Designing a minibinder against a bacterial DUF4258 domain-containing protein

This site on a bacterial DUF4258 domain-containing protein posed a problem of mixed chemistry. Hydrophobic side chains lay among charged ones and exposed backbone, spread over helix, strands and loops. A binder had to cover the greasy parts without stranding polar groups away from water.

Target sequence: MSRPDRMISSEEIEAVIWNGEVIEDYPEDRRGNSCLIWGVGEGNRVLHVVCAPKVDYLAIITAYLPDPEAWSEDFKRRKP

Starting binder, 66 residues: GPPPPPDADGDDEDDYYRHLNLSPAELAAALRSIARRGPRLSPSTRRRFEEEAEYNARRARELAAQ

Predicted complex (target, then binder):
Amino acid sequence: MSRPDRMISSEEIEAVIWNGEVIEDYPEDRRGNSCLIWGVGEGNRVLHVVCAPKVDYLAIITAYLPDPEAWSEDFKRRKP
Amino acid sequence: GPPPPPDADGDDEDDYYRHLNLSPAELAAALRSIARRGPRLSPSTRRRFEEEAEYNARRARELAAQ
Repeated sequence: MSRPDRMISSEEIEAVIWNGEVIEDYPEDRRGNSCLIWGVGEGNRVLHVVCAPKVDYLAIITAYLPDPEAWSEDFKRRKP
Repeated sequence: GPPPPPDADGDDEDDYYRHLNLSPAELAAALRSIARRGPRLSPSTRRRFEEEAEYNARRARELAAQ
């Protein structure tokens, strides 16, 4: 069964990790260096995934559907 | 600053905060790919991804030689 639209599956997160575009990075993040990756999930919805490299795994800090009021039409640039 | 992550306990945190269970070979490939797809990454962030990619590539070769 498909997940509800407001939930993001592990498969979608993996697809963003493998195929997405890195649009920001956070070298000052207290959780360690991290970056924001833009990608497309099920139903052509845009996803944002924040991840950080750890010693022997990739941490998924957060994943969300970006707010169109906070992001440009392509969801790759923050609105002023 | 980073996008506002859900810092407090909430419904979104239960669904999204996890790490991927990747083999050393998959992890090395993913980390290298991220570093190369991020031309705007700061040097320190790119270095972190590349260093972990190199470490895991070595682990993958060691496992394949068993």

Nothing was measured; every structure and outcome here was computed. Each round made swaps in the template, the best binder so far. Swapped residues always belong to the binder, and the residues they touched to the target.

Round 1 swapped arginine 37 to histidine in the first helix, leucine 41 to alanine in the following loop, and phenylalanine 49 to tyrosine in the second helix. Arg37 had hydrogen-bonded to the target backbone at Ile17, Trp18 and Gly20. Leu41 had touched Val22 and Asp25, and Phe49 had touched Cys35, Cys51 and Pro53. Relative to the template, predicted binding was about the same, and the swaps were dropped. His37 made a backbone bond to Val22 instead, Ala41 lost Val22, and Tyr49 bonded to the backbone of Asn33. Gains may have offset losses.

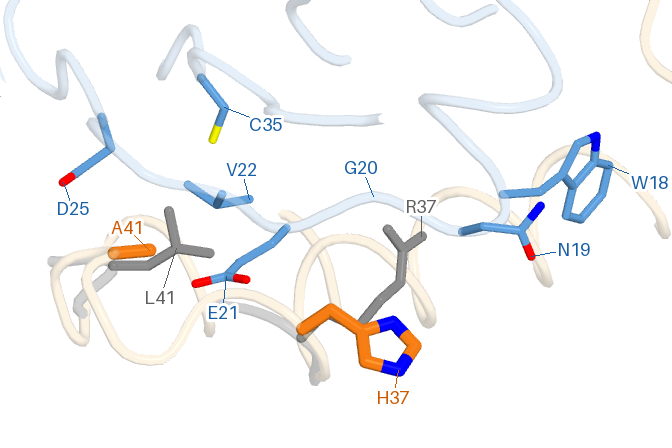
Arginine 37 to histidine and leucine 41 to alanine near target Trp18, Val22 and Asp25, with old side chains gray, new ones orange and target residues blue. Here and below, any dashes link polar atoms that lie close in one sampled model; a bond that most other predictions lack is treated as absent in the text.

Round 2 swapped alanine 30 to isoleucine in the first helix, where alanine had rested against target Trp18. The variant's modelled affinity was higher, and it became the template. Ile30 reached Ile17 as well as Trp18, so the larger side chain probably covered this hydrophobic patch more fully.

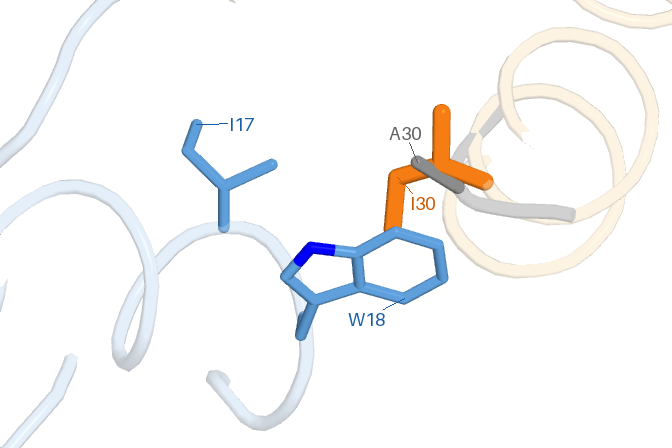
Alanine 30 to isoleucine beside target Ile17 and Trp18.

Round 3 swapped arginine 18 to asparagine, leucine 20 to phenylalanine and isoleucine 30 to valine. Arg18, in the binder's strand, had bonded to target Ser10, touched Ile13 and paired backbones with Ile60. Leu20, just beyond, had touched Glu14 and Ile17 and paired with Leu58, while Ile30 covered Ile17 and Trp18. Computed binding was about unchanged, and the template stayed. Asn18 made no lasting contact, Phe20 added Ile13 and Ile60 but lost its backbone bond, and Val30 kept both partners. The ring perhaps compensated for the arginine.

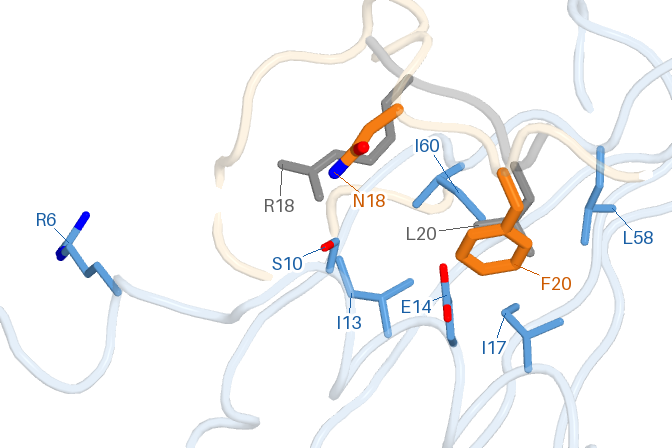
Leucine 20 to phenylalanine and arginine 18 to asparagine near target Ser10, Ile13 and Ile60.

Round 4 swapped arginine 37 to tyrosine. Besides bonding to the target backbone, the arginine had lain against Trp18 and Asn19. The variant was predicted to bind far worse than the template and was discarded. Tyr37 found no stable partner. A rigid ring with one hydroxyl probably could not replace arginine's spread of hydrogen-bond donors at the end of the target helix.

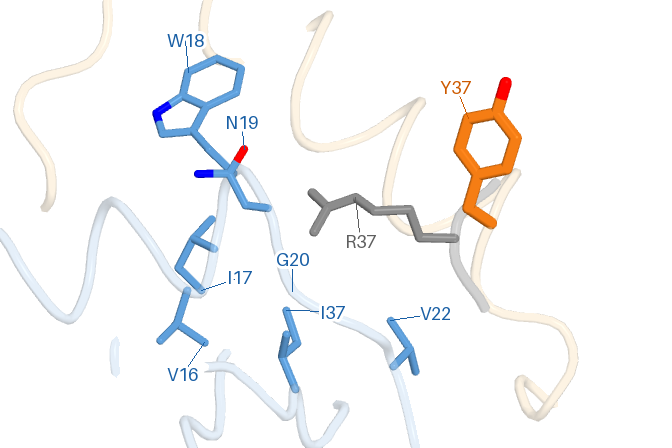
Arginine 37 to tyrosine near target Ile17, Trp18 and Gly20.

Round 5 swapped tyrosine 16 to proline, histidine 19 to phenylalanine and isoleucine 30 to valine. Loop residue Tyr16 had touched target Lys54, Ala59 and Ile61, strand residue His19 had touched Tyr57, and Ile30 had covered Ile17 and Trp18. Expected affinity stayed about level, and nothing was kept. Pro16 lost its hold, while Phe19 and Val30 retained their partners, suggesting that the contacts of Tyr16 were dispensable.

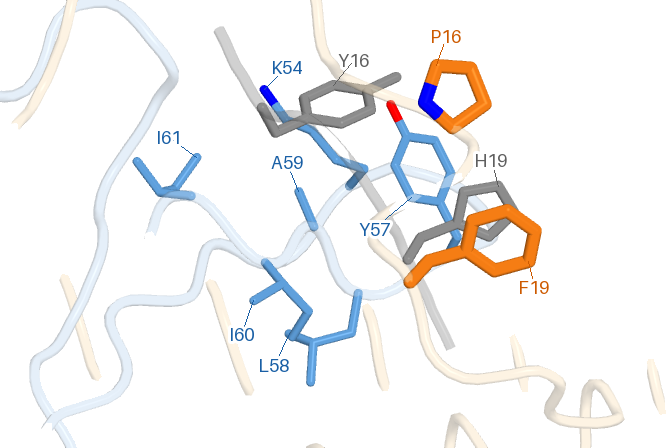
Histidine 19 to phenylalanine and tyrosine 16 to proline near target Lys54, Tyr57 and Ile61.

Round 6 swapped glutamate 26 to arginine at a first-helix position that had only grazed target Trp18. Modelled binding afterward was about the same, leaving the template in place. Arg26 also just brushed Trp18, so the position was probably too peripheral for its charge to matter.

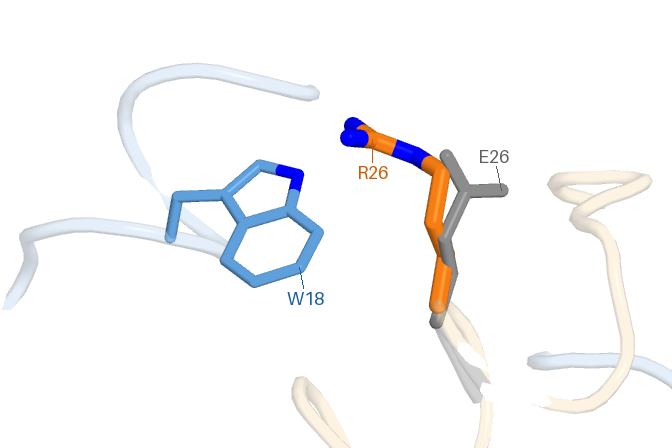
Glutamate 26 to arginine beside target Trp18.

Round 7 swapped glycine 38 to alanine in the loop after the first helix, where glycine had scarcely met target Val22. Relative to the template, binding was predicted to be worse, and the swap was dropped. Ala38 rested on Val22, but binder Leu20 lost its backbone bond to target Leu58. The local contact did not explain the decline; the loop may need glycine's flexibility.

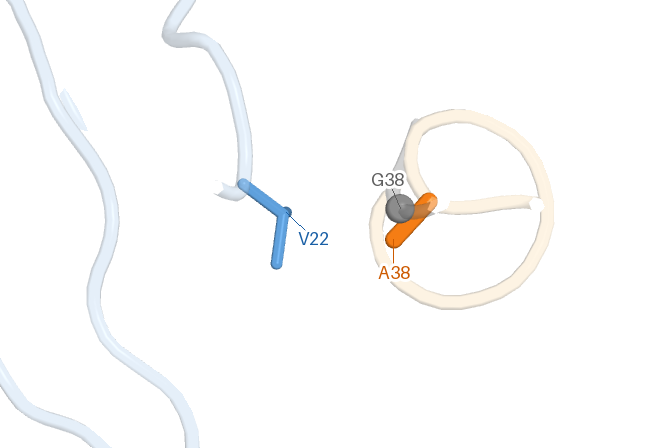
Glycine 38 to alanine beside target Val22.

Round 8 swapped glutamate 52 to glycine in the second helix, where glutamate had leaned on target Pro53. The variant's computed affinity was much like that of the template, which stayed. Gly52 only skimmed Val55, implying that the glutamate had contributed little.

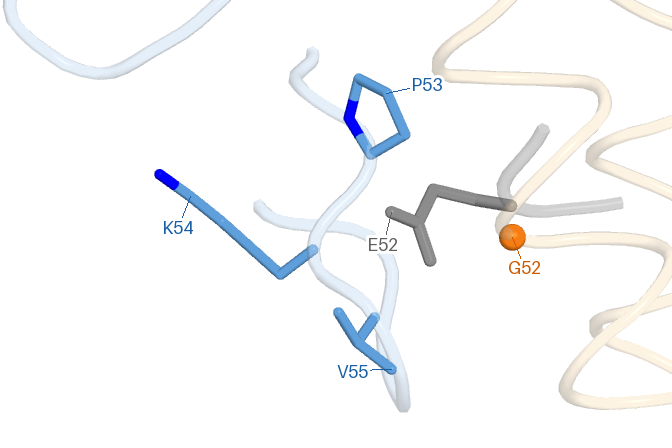
Glutamate 52 to glycine near target Pro53, Lys54 and Val55.

Round 9 swapped arginine 40 to leucine in the loop between the helices. The arginine had bonded to the backbone of target Ile23. Predicted binding held about steady, and the swap was not kept. Leu40 lay along Val22, Ile23 and Glu24, apparently an even trade of a hydrogen bond for packing.

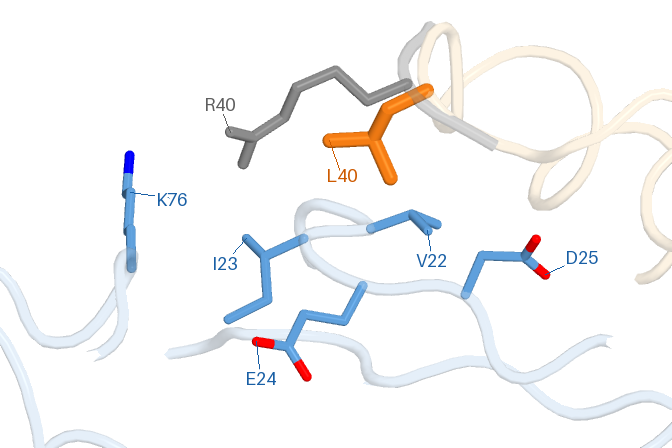
Arginine 40 to leucine near target Val22, Ile23 and Glu24.

Round 10 swapped arginine 37 to glutamine, replacing the side chain bonded to the backbone of target Ile17, Trp18 and Gly20. The variant was expected to bind worse than the template and was set aside. Of those bonds, Gln37 kept only that to Gly20. The shorter, neutral amide seemed to do just part of arginine's job.

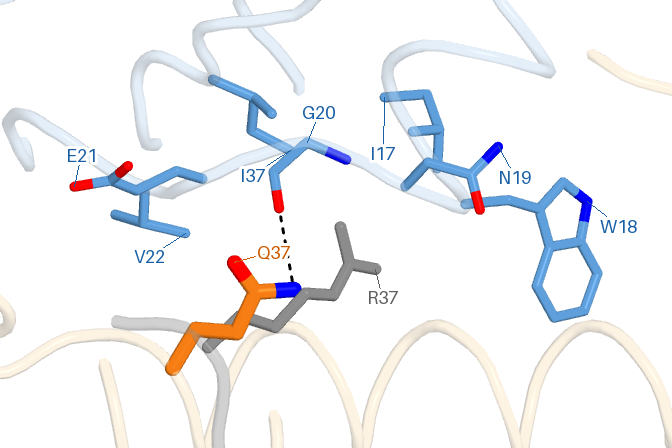
Arginine 37 to glutamine near target Ile17, Trp18 and Gly20.

Round 11 swapped glutamate 52 to tyrosine, again at the position resting on target Pro53. Modelled affinity rose, and this variant became the template. Tyr52 spread across Pro53, Lys54 and Val55. Aromatic rings sit well against proline and other aliphatic groups, which probably accounted for the gain.

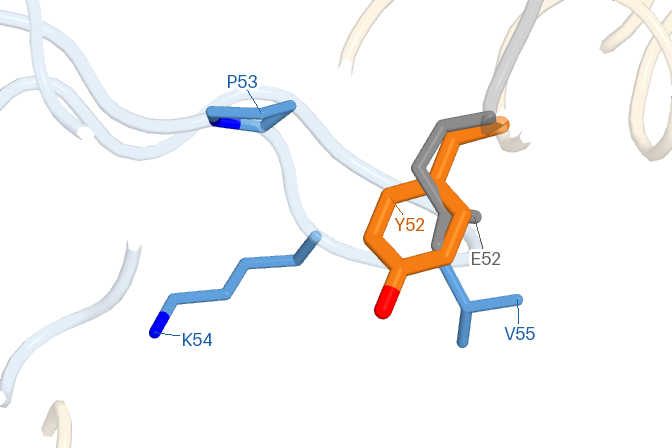
Glutamate 52 to tyrosine near target Pro53, Lys54 and Val55.

Round 12 swapped tyrosine 52 to alanine, removing the ring from that same target stretch. Computed binding was weaker, so tyrosine stayed. Ala52 hardly reached Pro53, Lys54 or Val55, supporting the idea that the earlier gain came from added packing more than from removing a charge.

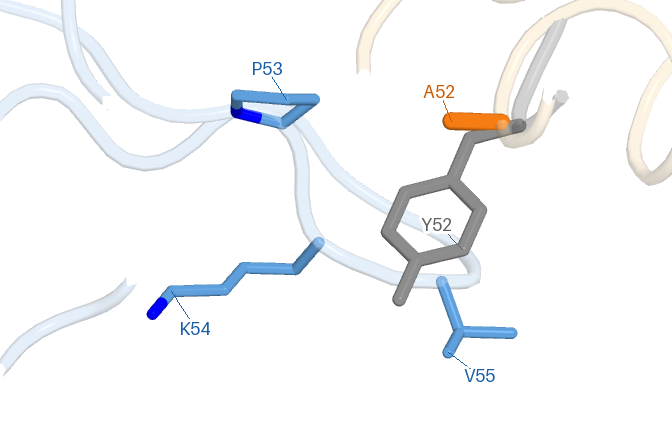
Tyrosine 52 to alanine near target Pro53, Lys54 and Val55.

Round 13 swapped arginine 18 to methionine, histidine 19 to lysine and arginine 40 to isoleucine. In this template, Arg18 had only paired backbones with target Ile60, His19 had touched Tyr57, and Arg40 had sat near the like charge of Arg77. The combination was predicted to bind better and became the template. Met18 kept the pairing and nestled against Ser10, Ile13 and Ile60, Lys19 still touched Tyr57, and Ile40 covered Val22, Ile23 and Glu24. Binder Leu20 also regained its bond to target Leu58. Added packing and reduced repulsion were both plausible causes, but no swap was tested alone.

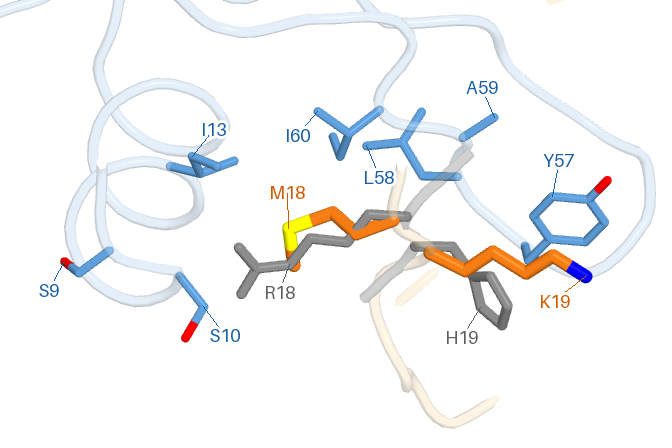
Arginine 18 to methionine and histidine 19 to lysine near target Ser10, Ile13, Tyr57 and Ile60.

Round 14 swapped tyrosine 16 to histidine, where the tyrosine by now only brushed target Ile60 and Ile61. Expected affinity was about equal to that of the template, which was retained. His16 made no persistent contact, again suggesting that this loop position mattered little.

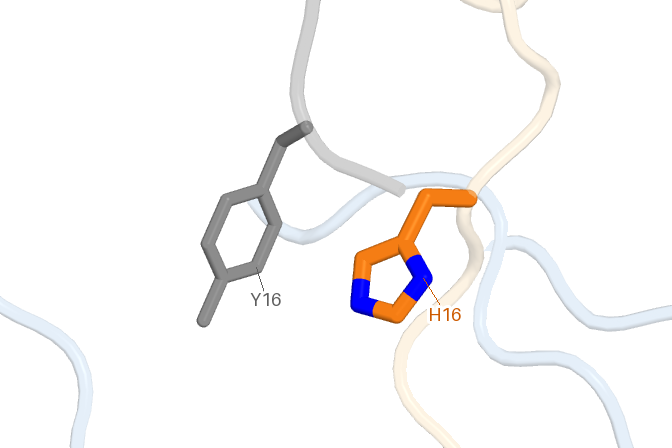
Tyrosine 16 to histidine, with the old binder laid onto the new pose and no target residue close enough to draw.

Round 15 swapped aspartate 12 to tryptophan, leucine 27 to tryptophan and arginine 37 to valine. Loop residue Asp12 had lacked a regular partner, first-helix Leu27 had touched target Asp56, Tyr57 and Leu58, and Arg37 had held the end of the target helix. Modelled binding was far weaker, and the swaps were discarded. Trp12 met Arg31, Trp27 touched Pro53 and Tyr57, and Val37 lay on Glu21 and Val22 without arginine's hydrogen bonds. Their loss probably contributed, though the bulky Trp27 may also have disturbed the fit.

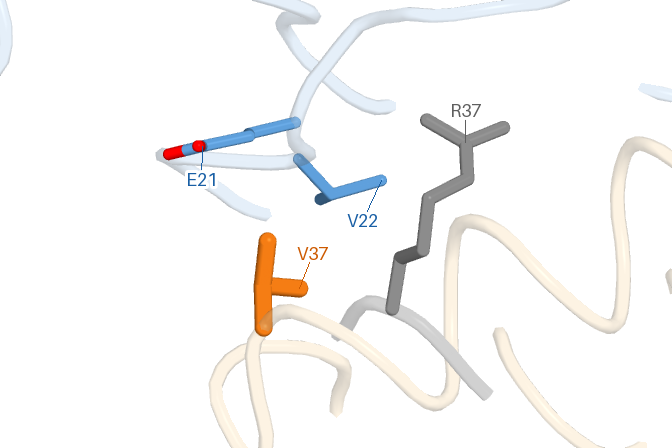
Arginine 37 to valine near target Glu21 and Val22, with the old binder laid onto the new pose.

Round 16 swapped glutamate 13 to aspartate, threonine 45 to glutamine and tyrosine 52 to methionine. Loop residue Glu13 had touched target Arg31, second-helix Thr45 had bonded to Asp25 and Asn33, and Tyr52 had covered Pro53 through Val55. Relative to the template, predicted binding was far worse, and none was kept. Asp13 left Arg31, while Met52 retained the ring's partners. Gln45 bonded to Asp25 and the backbone of Ser34, but neither it nor binder Ser44 still bonded to Asn33. The longer side chain may have upset this polar network, although the other swaps could not be cleared.

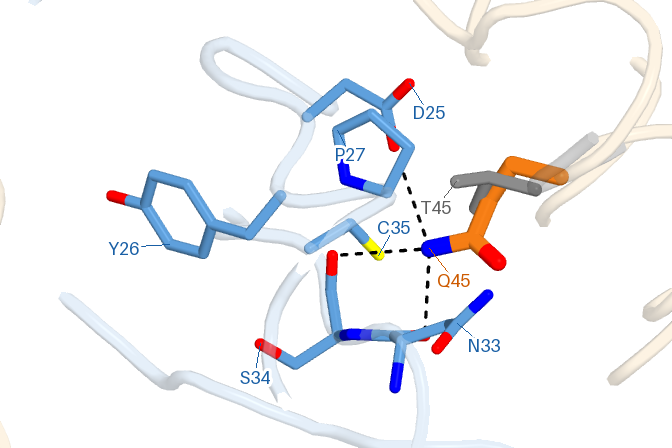
Threonine 45 to glutamine near target Asp25, Asn33 and Ser34.

Round 17 swapped arginine 37 to asparagine, serine 42 to methionine and asparagine 56 to methionine. Arg37 had made its usual bonds to the target backbone, loop residue Ser42 had bonded to Asp25 and touched Pro27, and second-helix Asn56 had bonded to the backbone of Val55. Computed affinity was far lower, and the template stood. Asn37 only paired backbones with Val22, Met42 kept its backbone bond to Asp25 but lost the side-chain one, and Met56 lay against Asp56. Histidine 37 had made the same pairing without a net penalty, so the losses here were probably cumulative or uncompensated.

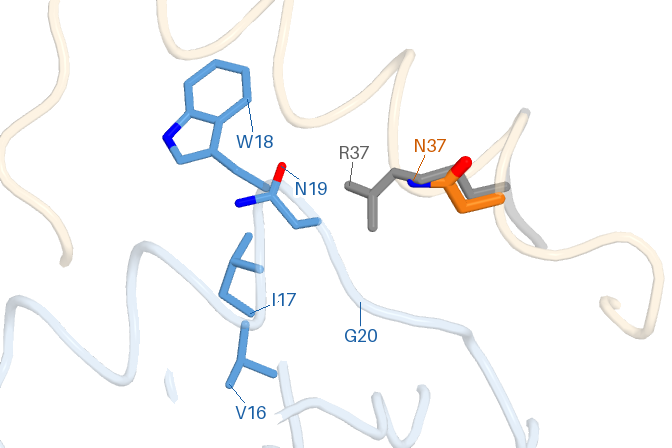
Arginine 37 to asparagine near target Ile17, Trp18 and Gly20.

The best design came from round 13 and carried Met18, Lys19, Ile30, Ile40 and Tyr52. It was predicted to bind far better than the starting binder, with a confidently modelled interface.

Final sequence: GPPPPPDADGDDEDDYYMKLNLSPAELAAILRSIARRGPILSPSTRRRFEEYAEYNARRARELAAQ

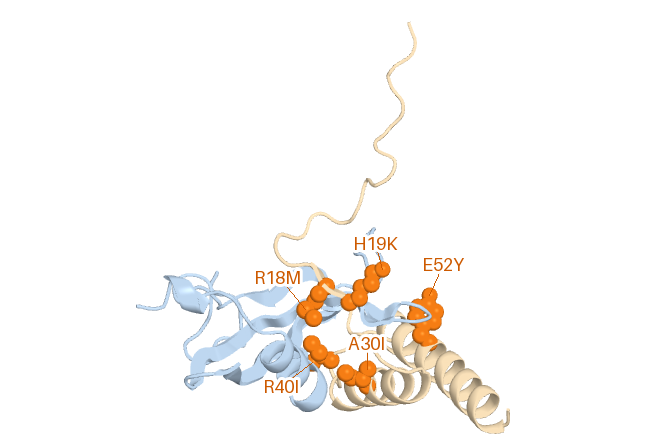
The final complex, with the target pale blue, the binder pale orange and side chains that differ from the start as orange spheres.

The predictions favored fuller packing on the target's hydrophobic patches: a branched aliphatic residue at binder position 30 against Ile17 and Trp18, and tyrosine at 52 over Pro53 through Val55. As a set, they also favored Met18 against target Ile13 and Ile60, Lys19 by Tyr57, and an uncharged Ile40 along Val22 through Glu24. Binder Leu20, Leu27 and Phe49 supplied further packing but were never varied alone, while positions 16 and 26 tolerated the changes tried.

Among polar contacts, the predictions favored binder Arg37 bonded to the backbone at the end of the target helix. Less certainly, they favored small hydroxyl side chains at binder positions 42 and 45 by target Asp25 and Asn33. They argued against shrinking binder Tyr52, adding a side chain at Gly38, or replacing Arg37, whose loss was tolerated only when histidine arrived alongside other swaps.